Designing a minibinder for a winged helix-turn-helix regulator

The surface the binder covers is a mostly helical, leucine-rich patch edged with charged residues. It belongs to a winged helix-turn-helix transcriptional regulator from Oceanipulchritudo coccoides. All structures and outcomes here are model predictions, and experiments might show something different.

Target sequence: MMRLLSHPERLKILCHLGVEGELNVGEILKRIPLSGSALSQHLAKLRKEGLVQTRKDRQTIYYRVGREDVMEILATLHGLYCEN

Starting binder, 83 residues: PTIKEKIKILIKEFKEVEKKLDKENPELAEIAYDAFELLLELFKEPGGSEEKQEKILEAAQKLIQILQKIVKKEKKKKEEENQ

Folding the sequences together gives this model.
């Protein structure tokens, strides 16, 4: 049960980043019903694993999918999951 | 083969490629696992049409092909680094 909740949210985050390019935390929170702390934990893990990269613009951190192979996997879900 | 037989074949093929990918890139293998499990959940959804199930099978097959290509690429990269 816990694994399913964590994995769907991780995949949802990656899908939104893949479709939209770059998003900051506030923009991600508008798309996914997570608390700020839960999202921060997911993003920290994704960054540690090399699945997302960051870019800092003044005081704002932007996230993006960090690997082309991840993007290819996400593309298979296009029209089935990642379009929301 | 029938739609039910096709999904069983793809599940077997996925397990084989996921095992190979896990050796080469465990973080990517976790994402691939999530993606395939999602496709299975969508496939098993009650009331789904055969047309929708065929689209899901096509996505699963494409995912497996992408993963097979990634595994080959990762193995080539390791061989070049070890030589």
């Amino acid at each position: 049960m816990m694994r399913l909740l964590s994995h769907p949210e991780r995949l949802k985050i990656l899908c939104h980043l893949g479709v939209e390019g770059e998003l900051n935390v506030g923009e991600i929170l508008k798309r996914i019903p997570l608390s700020g702390s839960a999202l921060s934990q997911h993003l920290a893990k994704l960054r540690k694993e090399g699945l997302v990269q960051t870019r800092k613009d003044r005081q704002t951190i932007y996230y993006r999918v960090g690997r082309e192979d991840v993007m290819e996997i996400l593309a298979t879900l296009h029209g089935l999951y990642c379009e929301n | 083969p029938t739609i039910k037989e096709k999904i069983k074949i793809l599940i077997k093929e996925f397990k084989e490629v996921e095992k190979k990918l896990d050796k080469e890139n465990p973080e990517l293998a976790e994402i691939a696992y999530d993606a395939f499990e999602l496709l299975l959940e969508l496939f098993k959804e009650p009331g789904g049409s055969e047309e929708k199930q065929e689209k899901i099978l096509e996505a699963a097959q494409k995912l497996i092909q992408i993963l097979q290509k990634i595994v080959k690429k990762e193995k080539k990269k390791k061989e070049e680094e070890n030589q």

The binder's helix 2 runs across target R10, L11, L14, L77 and Y81, while its helix 3 lies along target E72, I73 and T76. Each design below makes replacements in the binder and is compared with the working design, the best one so far.

1. L39I/L42G changes two helix 2 leucines that rest on target L77 and L80, respectively. Predicted binding is much weaker. I39 reaches both target leucines, but G42 makes no lasting contact. Glycine removes a hydrophobic side chain and tends to destabilize helices, so it is the likelier cause, though the pair is not separated.

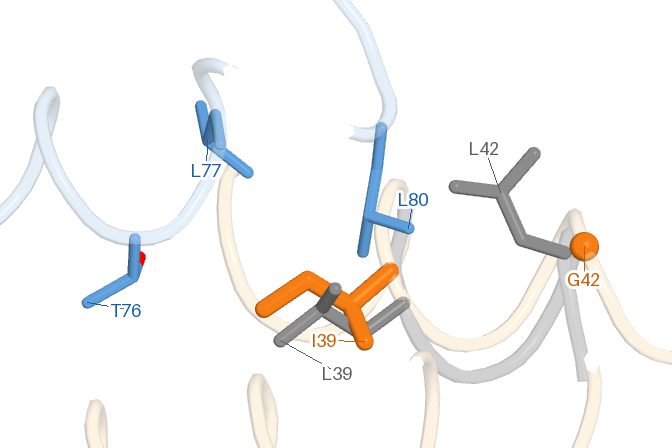
L39I/L42G beside target T76, L77 and L80, with old side chains gray, new ones orange and target residues blue. The close-ups each come from a single predicted structure, whose polar contacts are dashed; the text counts only contacts that most of the models share.

2. In L28M/L63Y, the first leucine lies against target D69, V70 and I73, and the second against target I73 and T76. The result is a large predicted loss. The model cannot place this binder reliably, so there are no new contacts to interpret. Tyrosine may be too bulky, but either replacement could be responsible.

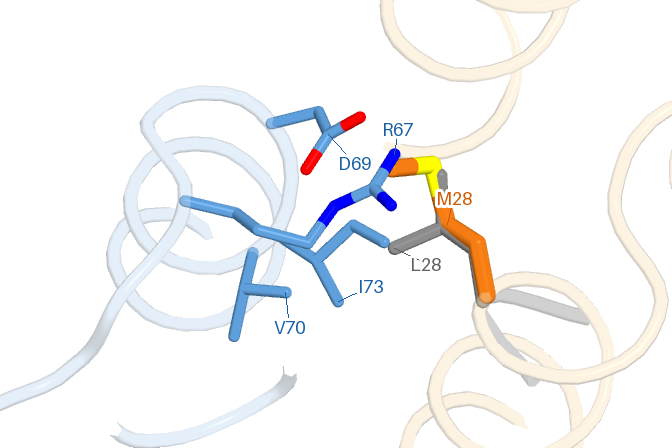
L28M, laid onto the earlier design's pose, with target R67, D69, V70 and I73.

3. L28K alone puts a positive charge where leucine meets target D69, V70 and I73. Predicted affinity is far lower. The lysine forms a salt bridge with target D69 but sits near the positive target R67, and binder D34 loses its bridge to target R10. Repulsion and lost hydrophobic packing probably outweigh the new ion pair.

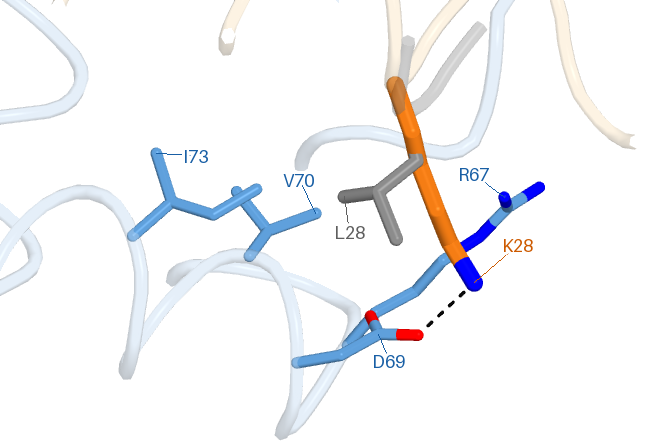
L28K with target R67, D69, V70 and I73.

4. L28V/Y33Q shortens that same leucine and replaces a tyrosine lying against target R3. Predicted binding is stronger, and this becomes the working design. V28 leans on target R67, Q33 has no persistent partner, and binder I70 gains contact with target I73. A compact nonpolar residue may let the helices settle better, although the credit could belong to either replacement.

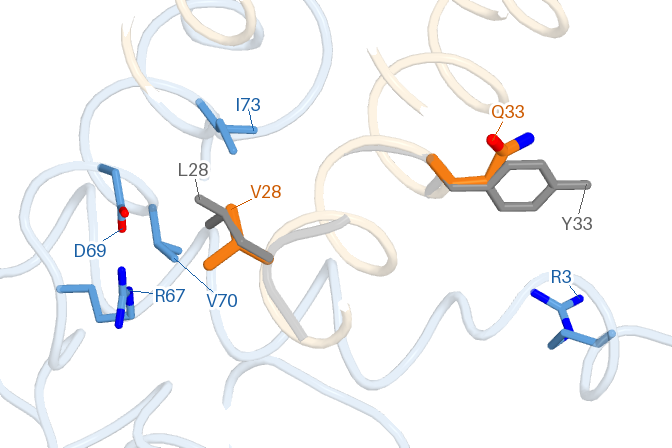
L28V/Y33Q with target R3, R67, D69, V70 and I73.

5. A59Y/I70H alters helix 3, where the alanine grazes target T76 and L80 and the isoleucine touches target D69 and I73. The pair is predicted to weaken binding greatly. No trustworthy arrangement of the complex emerges. The tyrosine may crowd a tight space, or the more polar histidine may be a poor partner for target I73.

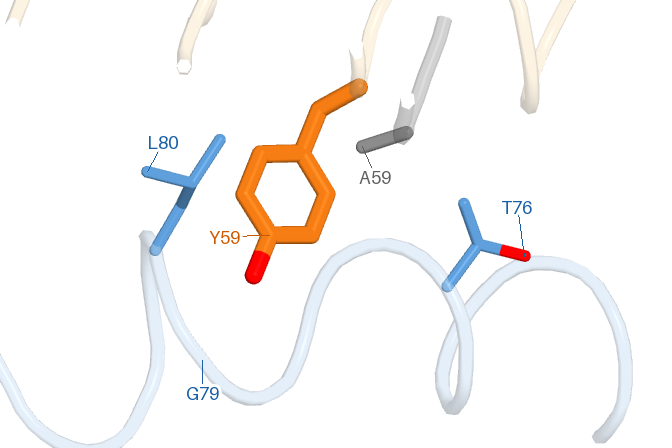
A59Y with target T76, G79 and L80.

6. K69D/E74D replaces a lysine that only brushes target E72 and a glutamate that bridges to target R67 near target D69. Predicted affinity is essentially unchanged, and the pair is not kept. Neither aspartate holds a contact, but binder N25 and E27 now bond with target R67, perhaps making up for the lost bridge.

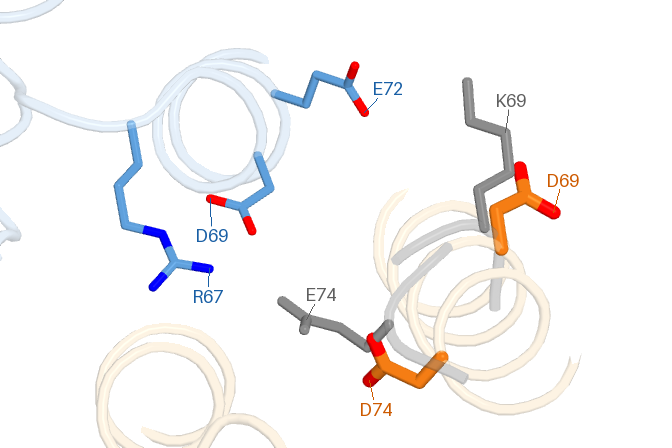
K69D/E74D with target R67, D69 and E72.

7. L38V trims a helix 2 residue that sits against target L11, L77 and Y81. This brings a predicted gain and is carried forward. Valine keeps target L11 and Y81 while giving up L77. Lost contact does not itself explain an improvement, but the shorter side chain may fit this spot with less strain.

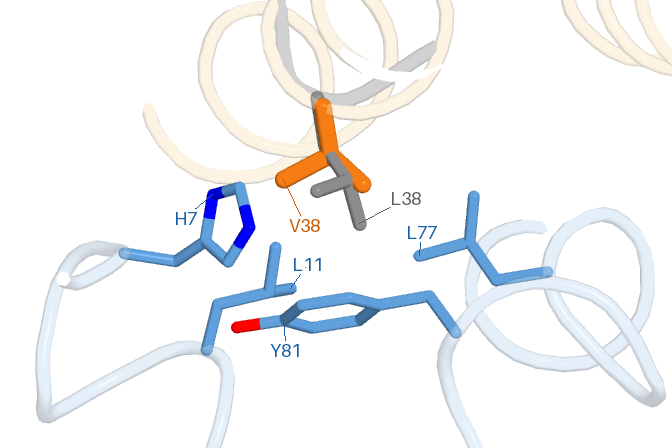
L38V with target H7, L11, L77 and Y81.

8. D22H/E27P replaces a helix 1 aspartate with no regular target contact and a glutamate lying against target E49. Predicted affinity is higher, and both replacements join the working design. H22 stays clear of the target, while P27 touches target E49 and L51. Proline removes a negative charge beside another and is well tolerated at the start of a helix, which may explain the result, though H22 could contribute.

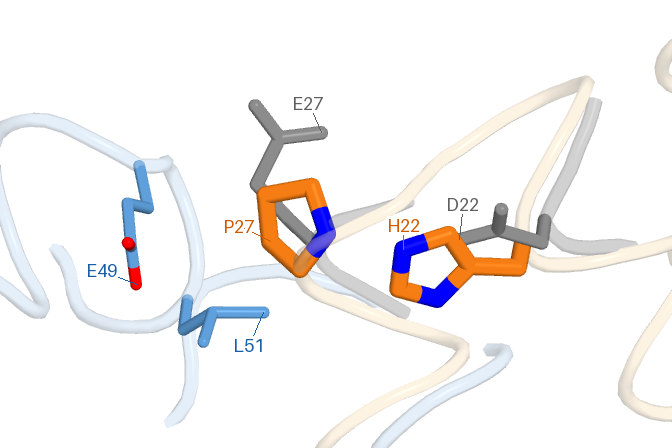
D22H/E27P with target E49 and L51.

9. L42Y/L63I changes the leucine on target L80 and the one on target I73 and T76. Predicted binding is weaker. Y42 touches target L80 and Y81 and hydrogen bonds to the L80 backbone, but binder I63, L67 and I70 all lose target I73. Disturbed helix 3 packing may cost more than the tyrosine adds.

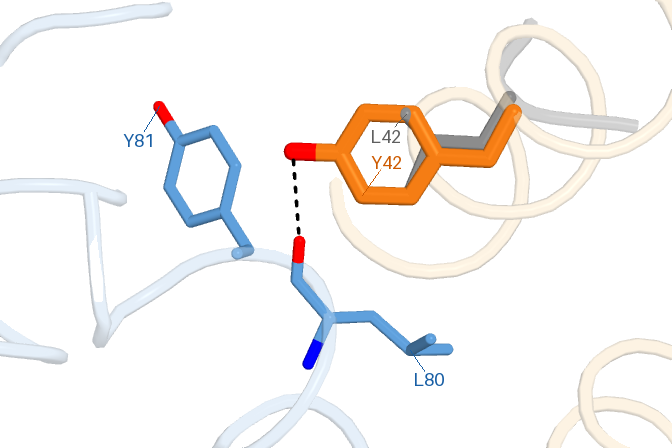
L42Y with target L80 and Y81.

10. V38I/K69P starts from a valine now touching target H7 and Y81 and a lysine now bridging to target E72. The predicted loss is large. I38 reaches target L5, L11, L77 and Y81, P69 has no stable contact, and binder D34 loses its bridge to target R10. Proline, this time well inside a helix, probably distorts the backbone, though the larger I38 may also shift the fit.

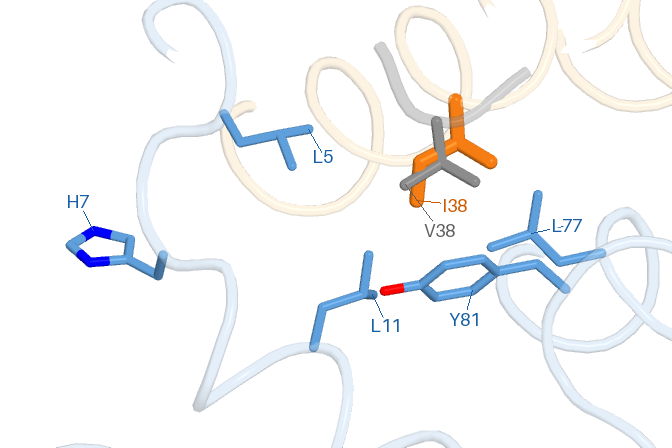
V38I with target L5, H7, L11, L77 and Y81.

11. E30Y/L63R replaces a glutamate that pairs with target R10 near target E49, along with the leucine on target I73 and T76. Predicted affinity is much lower. Y30 hardly reaches target R10, while R63 lies against target I73, T76 and L77 and hydrogen bonds to T76. Losing a salt bridge and pushing a charge into a hydrophobic patch are both plausible costs.

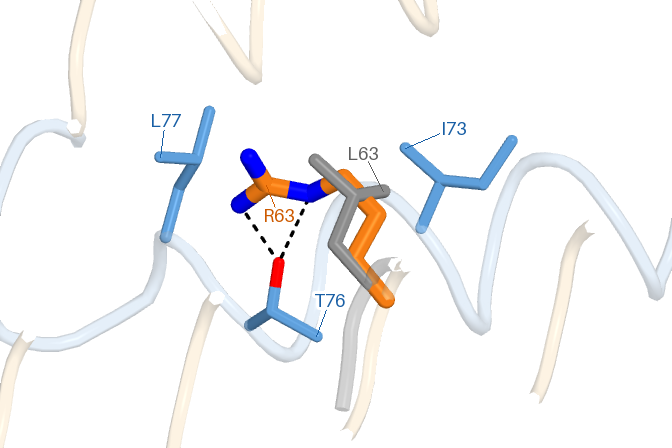
L63R with target I73, T76 and L77.

12. In I31L/D34N, the isoleucine contacts target R10, L14 and L51, and the aspartate touches target P8 and L11 while bridging to R10. Together the replacements are predicted to weaken binding. L31 keeps target L14 but turns toward V70 and I73, and N34 only skims target L11. Both let go of target R10, which may account for the decline.

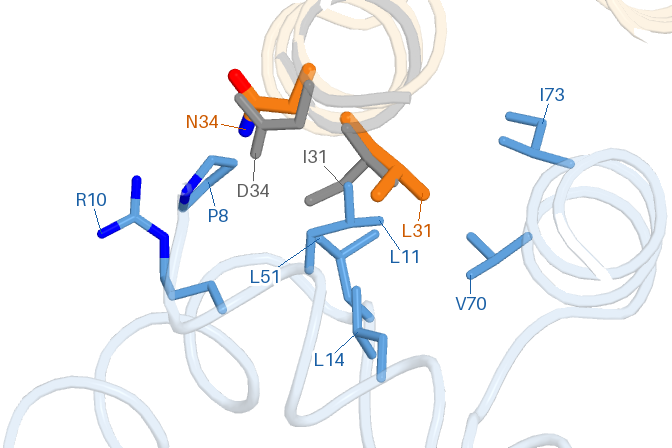
I31L/D34N with target P8, R10, L11, L14, L51, V70 and I73.

13. I66A shrinks a helix 3 residue resting on target E72. Predicted binding stays about level, and the working design keeps its isoleucine. Alanine scarcely reaches the glutamate, suggesting that this contact between a nonpolar and a charged side chain contributes little.

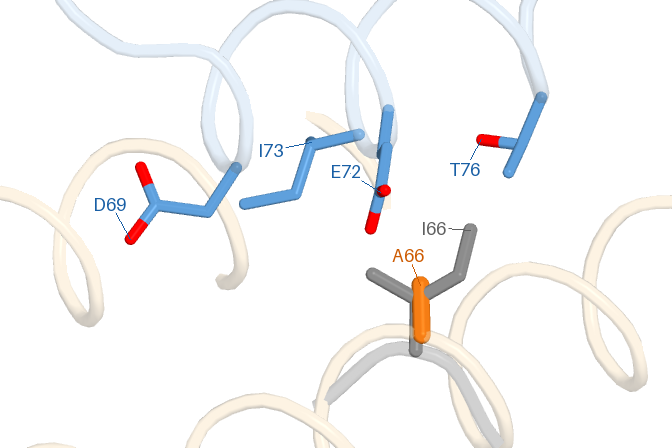
I66A with target D69, E72, I73 and T76.

14. V28A/L63M changes the valine against target R67 and the leucine against target I73 and T76. The outcome is a predicted loss. A28 makes only glancing contacts, and M63 keeps target T76 alone. Binder P27 also leaves target E49 and L51, and binder E74 loses target R67. Alanine may be too small to seat this end, or methionine may cover the patch less well.

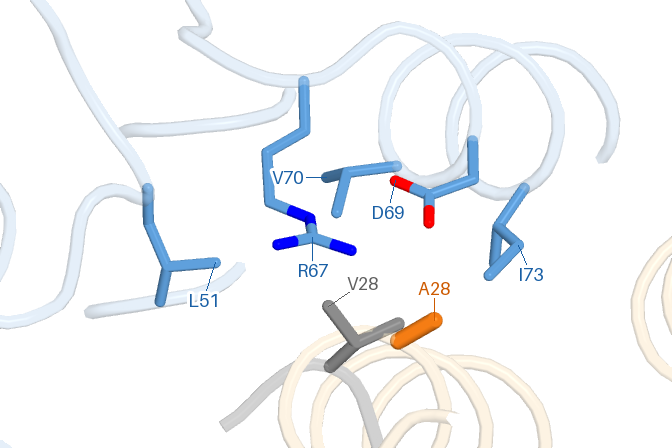
V28A with target L51, R67, D69, V70 and I73.

15. A35V/V38H enlarges an alanine on target L77 and the valine on target H7 and Y81. Predicted affinity is lower. V35 adds target I73, and H38 hydrogen bonds to target H7 and touches L77 but loses Y81. Binder L63 slips off target T76, so the added bulk may be wedging the surfaces apart.

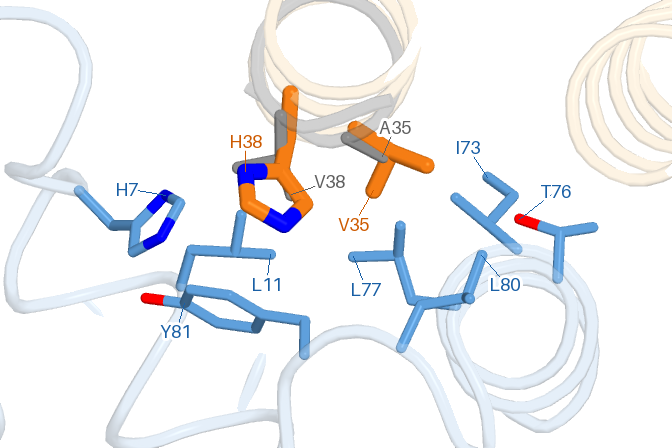
A35V/V38H with target H7, L11, I73, T76, L77, L80 and Y81.

16. D34A/K62H replaces the aspartate that meets target P8, R10 and L11, and a lysine lying on target T76. Predicted binding is weaker. H62 retains that contact, whereas A34 touches target H7 and L11 but cannot bridge to R10. Binder E41 also loses a hydrogen bond to target H7. As in design 12, the missing charge is a likely cause, though it is not isolated.

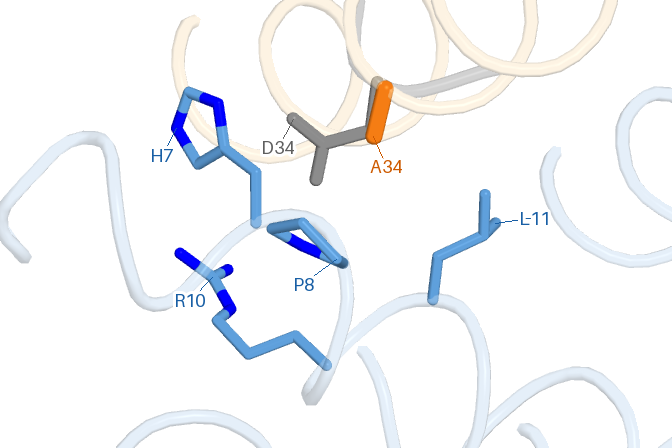
D34A with target H7, P8, R10 and L11.

17. A32L enlarges a helix 2 alanine that just reaches target I73. It is predicted to weaken binding. Binder L32, I31 and I66 now press on target I73, while binder L67 and I70 lose it. The leucine seems to displace existing packing more than it adds to it.

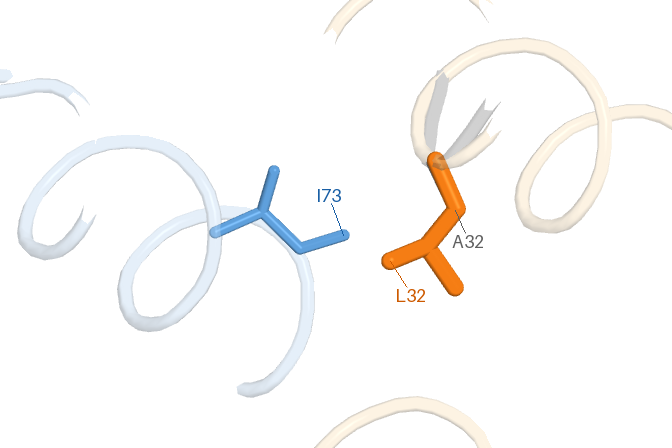
A32L with target I73.

The best design overall is design 8, which carries D22H/E27P/L28V/Y33Q/L38V. Its predicted binding is much stronger than that of the starting binder, and its interface is modelled with confidence.

Final sequence: PTIKEKIKILIKEFKEVEKKLHKENPPVAEIAQDAFEVLLELFKEPGGSEEKQEKILEAAQKLIQILQKIVKKEKKKKEEENQ

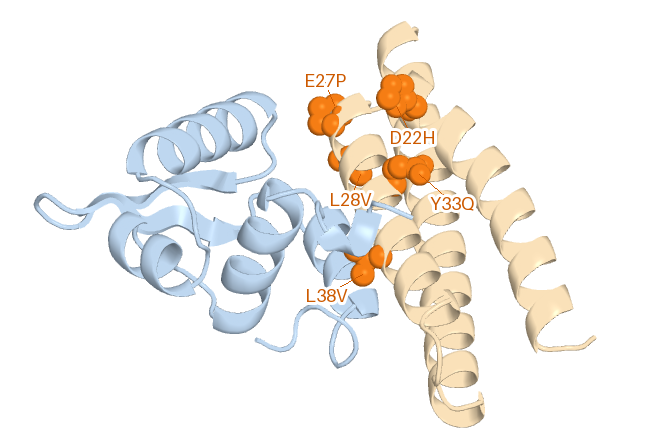
The whole final complex, with the target pale blue, the binder pale orange and side chains that differ from the start as orange spheres.

Against this target, the predictions favor a closely fitted hydrophobic center. Binder I31 covers target L14 and L51, binder A35, L39 and L42 cover target L77 and L80, and binder L63, L67 and I70 share target I73. Valine is preferred to leucine at binder position 38 and appears to suit position 28, while alanine suits position 32 and probably 35 and 59. Every design that replaces binder L63 has lower predicted affinity, though each carries a second replacement.

Around that center, the predictions favor acidic side chains at binder positions 30 and 34, facing target R10, and proline at position 27 beside target E49, again on the evidence of paired replacements. Binder positions 66 and 74 appear more forgiving. They disfavor positive charge at position 28 and probably 63, glycine or proline inside the contacting helices, and extra bulk that wins a new contact by disturbing those already in place.